A phenylalanine set between two prolines in a surface loop is the landmark of this site on large ribosomal subunit protein eL30 from Thermoprotei. The binder is a 63-residue miniprotein. All structures and binding outcomes here are computational predictions, and none comes from an assay.

Target sequence: MSQGVSVDSIIKNIVRGGKITIGFRVSSKLLKMGKLKAVILAEGSPKNIVSDTLYYARLGGVPVIMFKGSSMDLGGLIGKPFPVTVIGIIDPGNVSMDTIKEVAIK

Starting binder: DFFDEFFGGEDLEEFEIDDEGEIREFKRWSRREYPNLEDEVDIPDLKRLAYRRLFRLFRRERQ

The two are predicted to dock like this:
């Protein structure tokens, strides 16, 4: 993880300036269709959501930003009063794909 | 529609809802404030948590 840029800040910047989807089903659908440039996954999500998201992202060569926290914590980070498990990134806006790949899990 | 199942079930006993008008107002409020909720929170256990959080927020705003 690179110093001076937090995963939380990167997530906030993508959500504010980019084009995204929220939710496991809609994000998983776009992931399978090859329409996502990256995906954000809350580590504390139900196991089936975590394993399915990682599986399809790996198949498609799609970087995964792992948020260290619960789905409620991820919801709070992006200003939602409900749990958020998966965020699909259609367009990262002003955040470069190089930045995303640096913070994505290996 | 998960909303109708949630408010028709035992999950609501903690809220002491005496008034079907309140349920209708909450439904209208939640659809206005969070129109994509059902798509954005699509796992039943998480939907339950979301609606509980939203109902508490709804009541807080009406104080």
């Amino acid at each position: 993880m690179s110093q001076g840029v937090s995963v939380d800040s990167i997530i906030k910047n993508i959500v504010r300036g980019g084009k995204i989807t929220i939710g496991f089903r809609v994000s998983s659908k776009l992931l399978k269709m090859g329409k996502l440039k990256a995906v954000i996954l809350a580590e504390g999500s139900p196991k089936n959501i975590v394993s399915d998201t990682l599986y399809y992202a790996r198949l498609g060569g799609v970087p995964v930003i792992m948020f260290k926290g619960s789905s409620m914590d991820l919801g709070g980070l992006i200003g939602k009063p409900f749990p958020v498990t998966v965020i699909g990134i259609i367009d990262p806006g002003n955040v470069s794909m190089d930045t995303i790949k640096e913070v994505a899990i290996k | 529609d998960f909303f109708d199942e949630f408010f028709g079930g035992e999950d609501l006993e903690e809220f002491e809802i005496d008034d079907e008008g309140e349920i209708r107002e909450f439904k209208r409020w939640s659809r206005r404030e969070y129109p994509n909720l059902e798509d954005e929170v699509d796992i039943p256990d998480l939907k339950r948590l979301a609606y509980r959080r939203l109902f508490r927020l709804f009541r807080r705003e009406r104080q």

That phenylalanine is target F82, and binder Y34, L37, E40 and V41 initially gather around it. From the binder's fifth helix, L46 meets target P83, L54 meets target P81, and L49 and R53 lie against target M72. Each step makes its swaps in the template, the best design so far.

## Step 1: R53N

R53N is predicted to improve binding. The long arginine in the fifth helix rests on target M72, whereas the shorter asparagine hydrogen-bonds to the backbone of target P81. A compact polar group probably suits this loop edge better than a flexible, charged one. N53 enters the template.

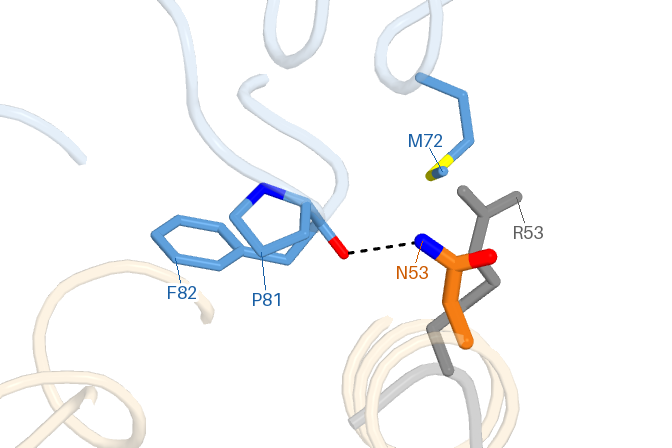
R53N, with the old side chain in gray, the new one in orange, and target M72, P81 and F82 in blue. These views use one predicted model apiece and draw its polar contacts as dashes; the text follows the consensus of the predictions, so the two can differ.

## Step 2: E40Q and L46M

Together, E40Q and L46M rank worse. In the template, the binder's loop residue E40 touches target I22 and F82, while L46 sits against target P83. The variant cannot be placed reliably, and neither swap can be blamed individually. Both are dropped.

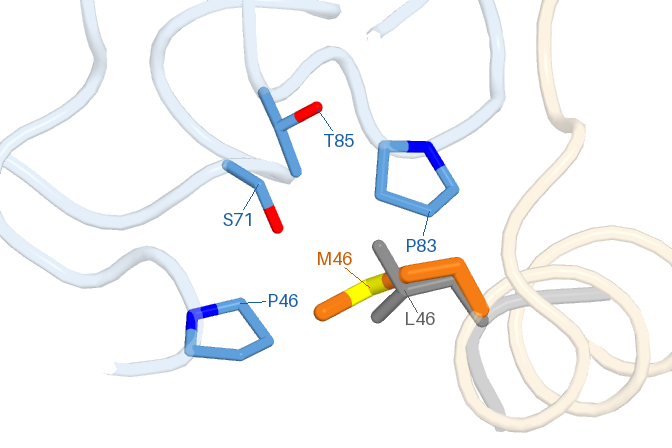
L46M beside target P46, S71, P83 and T85.

## Step 3: D42F and L46M

Pairing D42F with L46M is predicted to be very damaging. Binder D42 lies against target R25 and hydrogen-bonds to its backbone, a bond that a phenyl ring cannot make. That loss may matter, but with two swaps and no dependable pose the cause stays open. The template is unchanged.

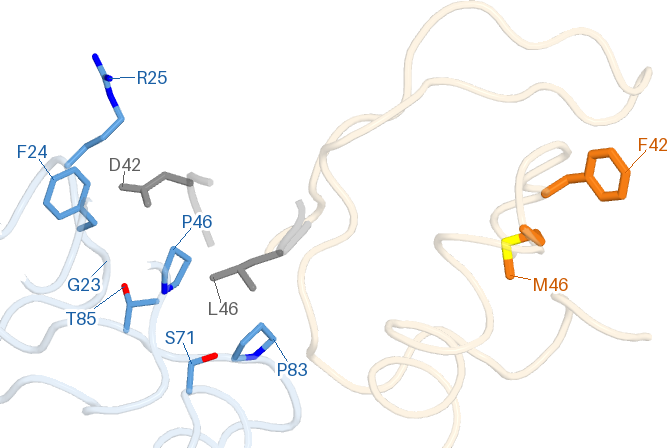
D42F and L46M laid onto the earlier pose, near target F24, R25, P46, P83 and T85.

## Step 4: E16G and D42F

With E16G and D42F, predicted binding is stronger. Binder position 16, in a loop, has no lasting target contact before or after. Position 42 gives up its hold on target R25, and the new ring only grazes target F82 and P83.

The pose also shifts. The backbone of binder D39 now hydrogen-bonds to the backbones of target F24 and R25, and the backbone of binder E38 bonds to R25. Binder E40, V41 and I43 leave target I22, F82 and I49, respectively. The gain plausibly comes from the new backbone bonds, though neither swap can be credited alone. Both are carried forward.

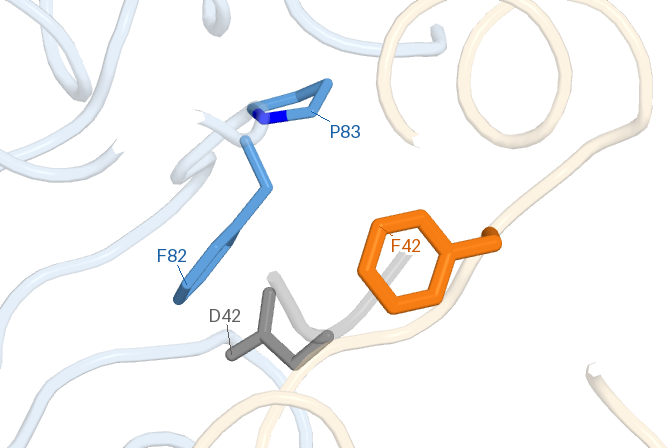
D42F near target F82 and P83, with the old binder laid onto the new pose.

## Step 5: E40Q

On its own, E40Q has a negative predicted effect. In the shifted pose, binder E40 nestles against target G23 and T85, and its side chain hydrogen-bonds to T85 and to the backbones of F24 and T85. Glutamine instead bonds to the target I22 backbone and leans on F82, while binder E38 and D39 lose bonds to target R25 and V26, respectively. A carboxylate accepts hydrogen bonds at both oxygens, so replacing one with a donor group probably spoils the fit. E40 stays.

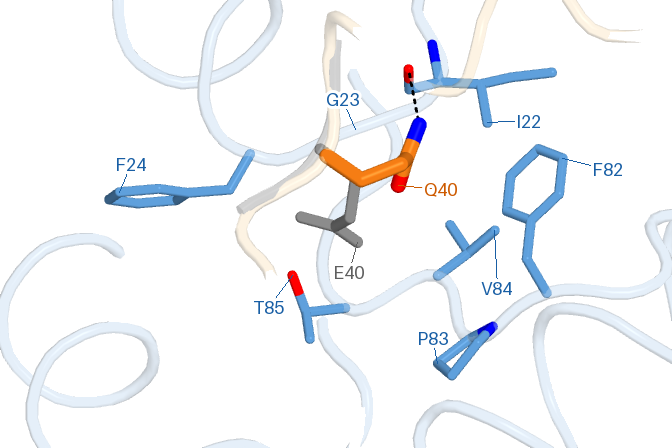
E40Q among target I22, G23, F24, F82 and T85.

## Step 6: L46M

L46M alone ranks far worse. The binder's leucine fits against target P46 and P83, nonpolar rings that suit a hydrophobic partner. Methionine is also hydrophobic, and the variant yields no trustworthy pose, so the contacts do not explain the drop. The template keeps its leucine.

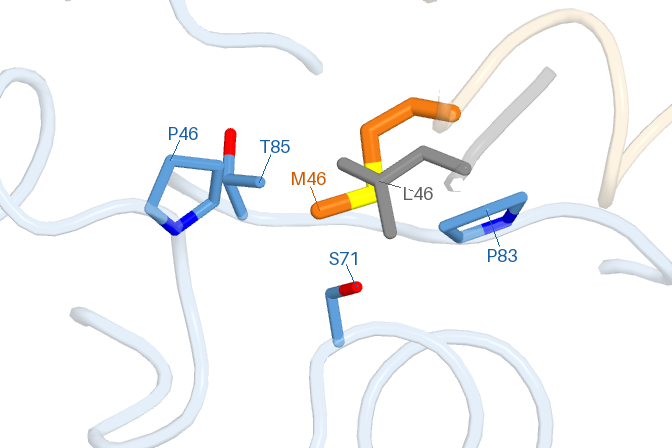
L46M with target P46, S71, P83 and T85.

## Step 7: E20P and E40Q

The combination of E20P and E40Q is predicted to impair binding severely. Binder position 20 makes no steady target contact, although proline could disturb the third helix, where it sits. Q40 again trades the glutamate's hydrogen bonds for a place by target I22 and F82.

The backbone bonds from binder E38 and D39 to target F24 and R25 disappear. Binder V41, F42 and I43 settle on target F82, R25 and I49, respectively, much like the starting arrangement. How much the proline contributes is uncertain, and neither swap is kept.

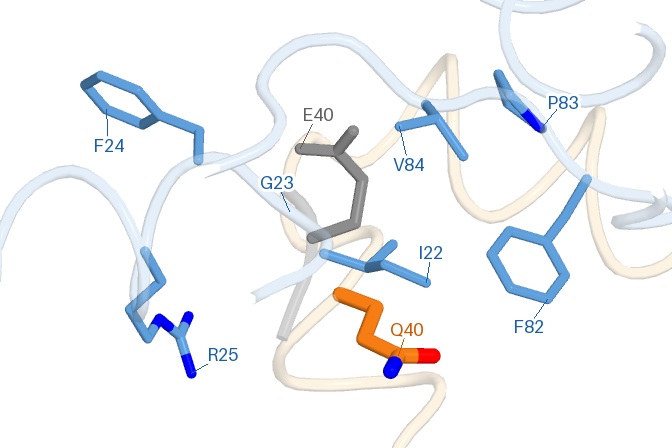
E40Q near target I22, F24, R25 and F82.

## Step 8: N53R

Predicted binding is weaker with the reversal N53R. Arginine regains target M72 and still touches P81, but the hydrogen bond to the P81 backbone is gone. As in step 1, that bond appears to be worth more than the extra reach. The swap is discarded.

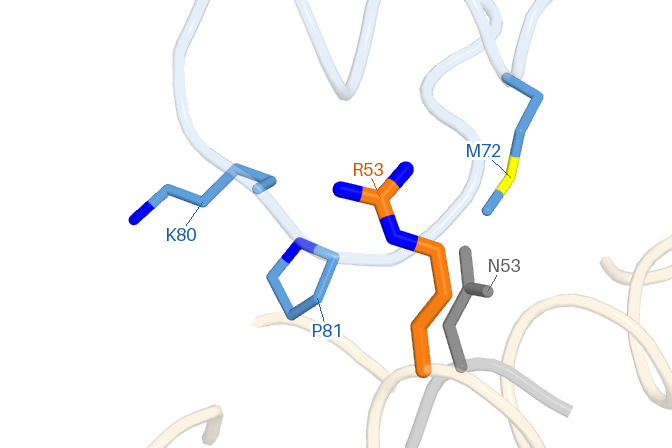
N53R beside target M72, K80 and P81.

## Step 9: P44E

P44E has a strongly negative predicted effect. This proline, at the start of the binder's fifth helix, has no stable contact with the target, and the variant's placement is uncertain. Its rigid ring may help set the turn out of the binding loop, though the contacts cannot show this. P44 is retained.

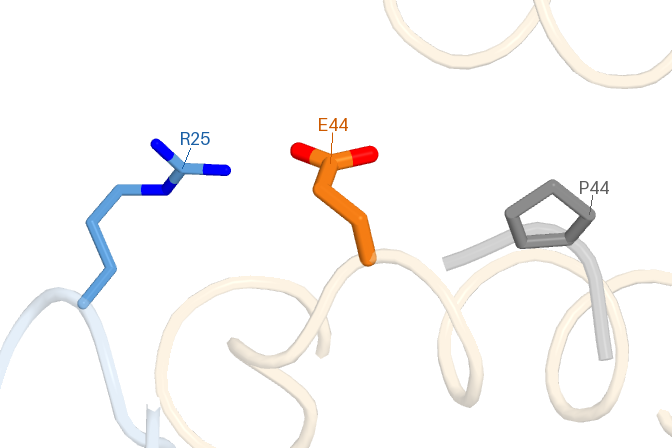
P44E laid onto the earlier pose, with target R25.

## Step 10: N53S

N53S is predicted to be advantageous. Serine preserves the hydrogen bond to the target P81 backbone, without asparagine's packing against that residue. The small hydroxyl may make the bond with less crowding, which would fit the progression from arginine to asparagine to serine. S53 joins the template.

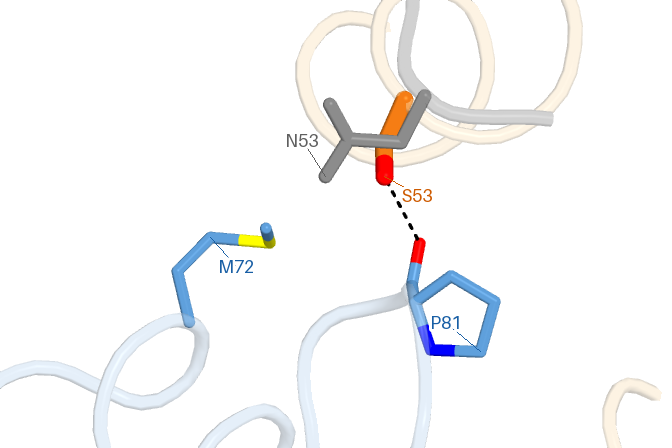
N53S next to target M72 and P81.

## Step 11: E40Q

On the updated template, E40Q ranks far worse. Binder E40 still anchors the hydrogen bonds to target F24, R25 and T85, and with glutamine no convincing pose emerges. This strengthens the inference that the site prefers a carboxylate here, and E40 remains.

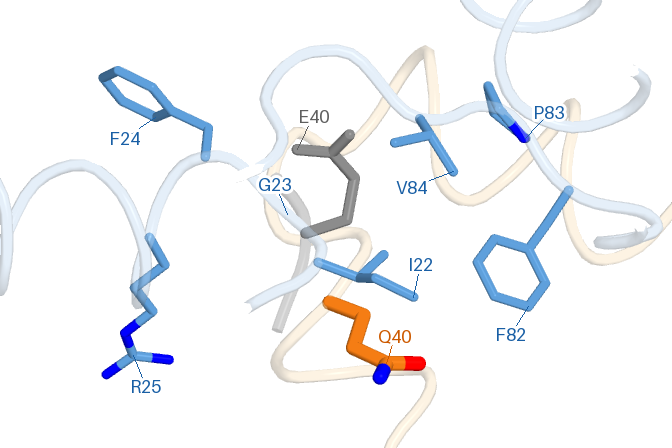
E40Q with target G23, F24, R25 and F82.

## Step 12: F2D

F2D is predicted to be highly damaging. F2 lies in the binder's first helix without a persistent target contact, and the variant has no well-defined pose. Exchanging an aromatic ring for a charge might unsettle the binder's own fold, but the interface offers no explanation. The template stands.

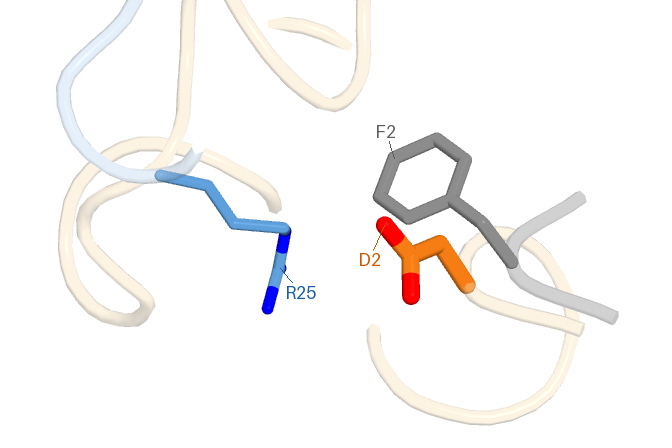
F2D laid onto the earlier pose, with target R25.

## Step 13: F55L

Predicted binding is much weaker with F55L. Binder F55 belongs to the fifth helix but does not steadily engage the target, and the variant cannot be positioned with confidence. The smaller leucine may support that helix less well within the binder, although the contacts leave this open. F55 is kept.

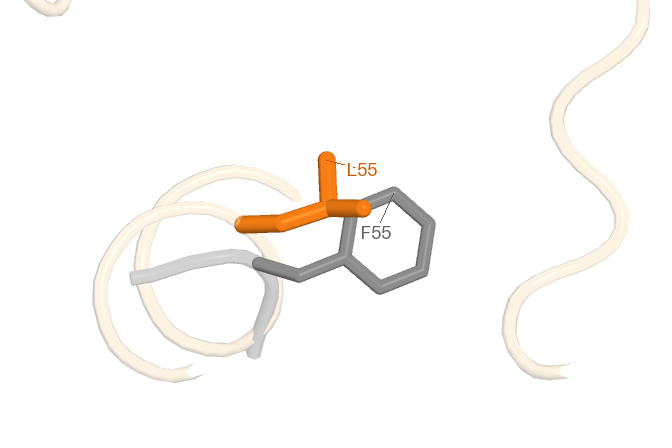
F55L, with no target residue close enough to be drawn.

## Step 14: Y34M

Y34M ranks far below the template. From a binder loop, tyrosine covers target P81 and F82, while the methionine variant finds no reliable pose. Flat aromatic rings pack well against both proline and phenylalanine, and a flexible chain probably cannot supply the same surface. Y34 stays.

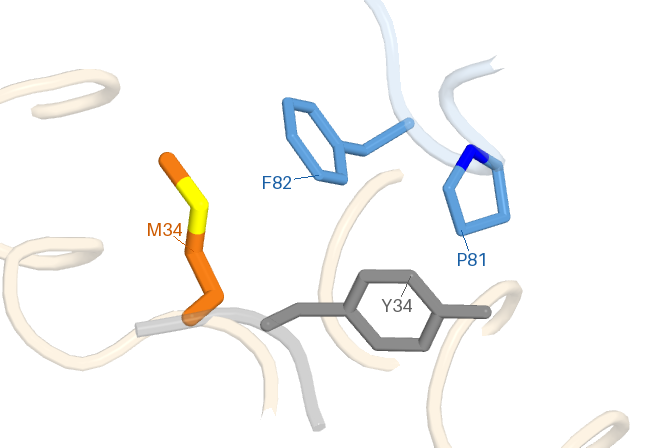
Y34M beside target P81 and F82.

## Step 15: L46M

Here L46M is predicted to improve binding greatly. Methionine keeps the leucine's contacts with target P46 and P83 and extends to T85. Binder S53 now also packs against target P81, while binder F42 slips off target P83.

Longer reach cannot be the whole explanation, because the same swap ranks far worse in step 6. The two templates differ only at position 53, so serine may let the fifth helix sit in a way that accommodates methionine. M46 is adopted.

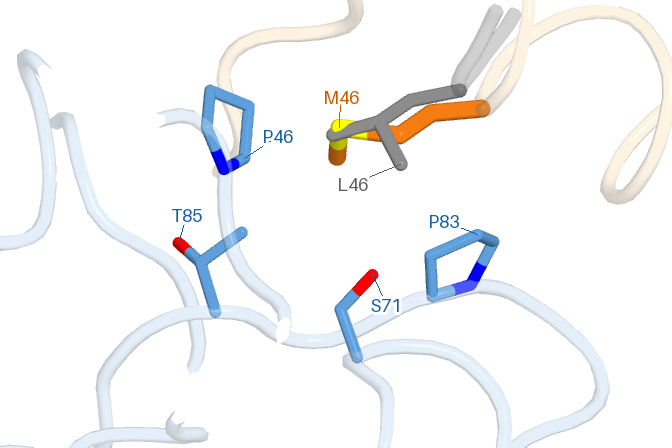
L46M among target P46, S71, P83 and T85.

## Step 16: D39Q and F42L

The predicted effect of D39Q with F42L is strongly negative. Binder D39 bonds backbone to backbone with target F24, R25 and V26 and rests on V26, whereas F42 only brushes the target. Glutamine could make the same backbone bonds, but aspartate's charge may better suit the start of this target helix. With the pose unresolved and the swaps made together, the cause is unclear. Neither is retained.

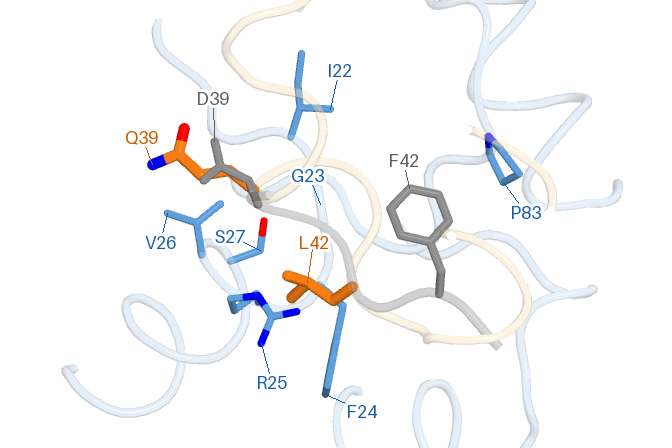
D39Q and F42L laid onto the earlier pose, near target F24, R25, V26 and P83.

## Step 17: I43L

I43L is predicted to impair binding sharply. The isoleucine, in a binder loop, lies against target P46, and the leucine variant has no secure placement. The two side chains are equal in size, so the position of the branch may be what matters. The template keeps I43.

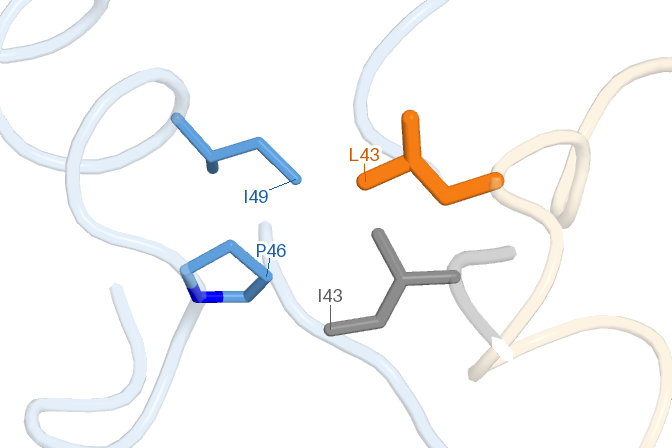
I43L near target P46 and I49.

## What the target wants

The best design is the one from step 15. It carries E16G, D42F, L46M and R53S, ranks far better than the start, and has a confidently predicted interface.

Final binder: DFFDEFFGGEDLEEFGIDDEGEIREFKRWSRREYPNLEDEVFIPDMKRLAYRSLFRLFRRERQ

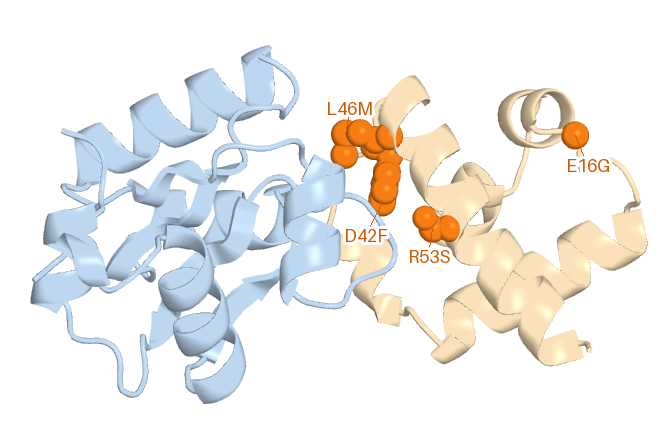
The final complex, with the target in pale blue, the binder in pale orange, and side chains that differ from the start as orange spheres.

The predictions favor a binder whose backbone at positions 38 to 40 hydrogen-bonds to target F24, R25 and V26, with a glutamate at 40 reaching target T85 and V41 resting on target F24 and R25. Around this polar anchor they favor nonpolar cover: an aromatic ring at 34 and leucines at 37, 54 and 57 over the target's P81–F82 patch, isoleucine at 43 on target P46, and leucine at 49 on target M72. Those leucines and V41 are supported by contacts alone, as none is varied.

Binder position 53 does best with a small polar side chain beside target P81, and methionine at 46 is favored only with serine at 53. The predictions argue against glutamine at 40, arginine at 53, methionine at 34, leucine at 43 and the D39Q and F42L pair. They also favor keeping binder F2, P44 and F55, even though these make no steady contact with the target.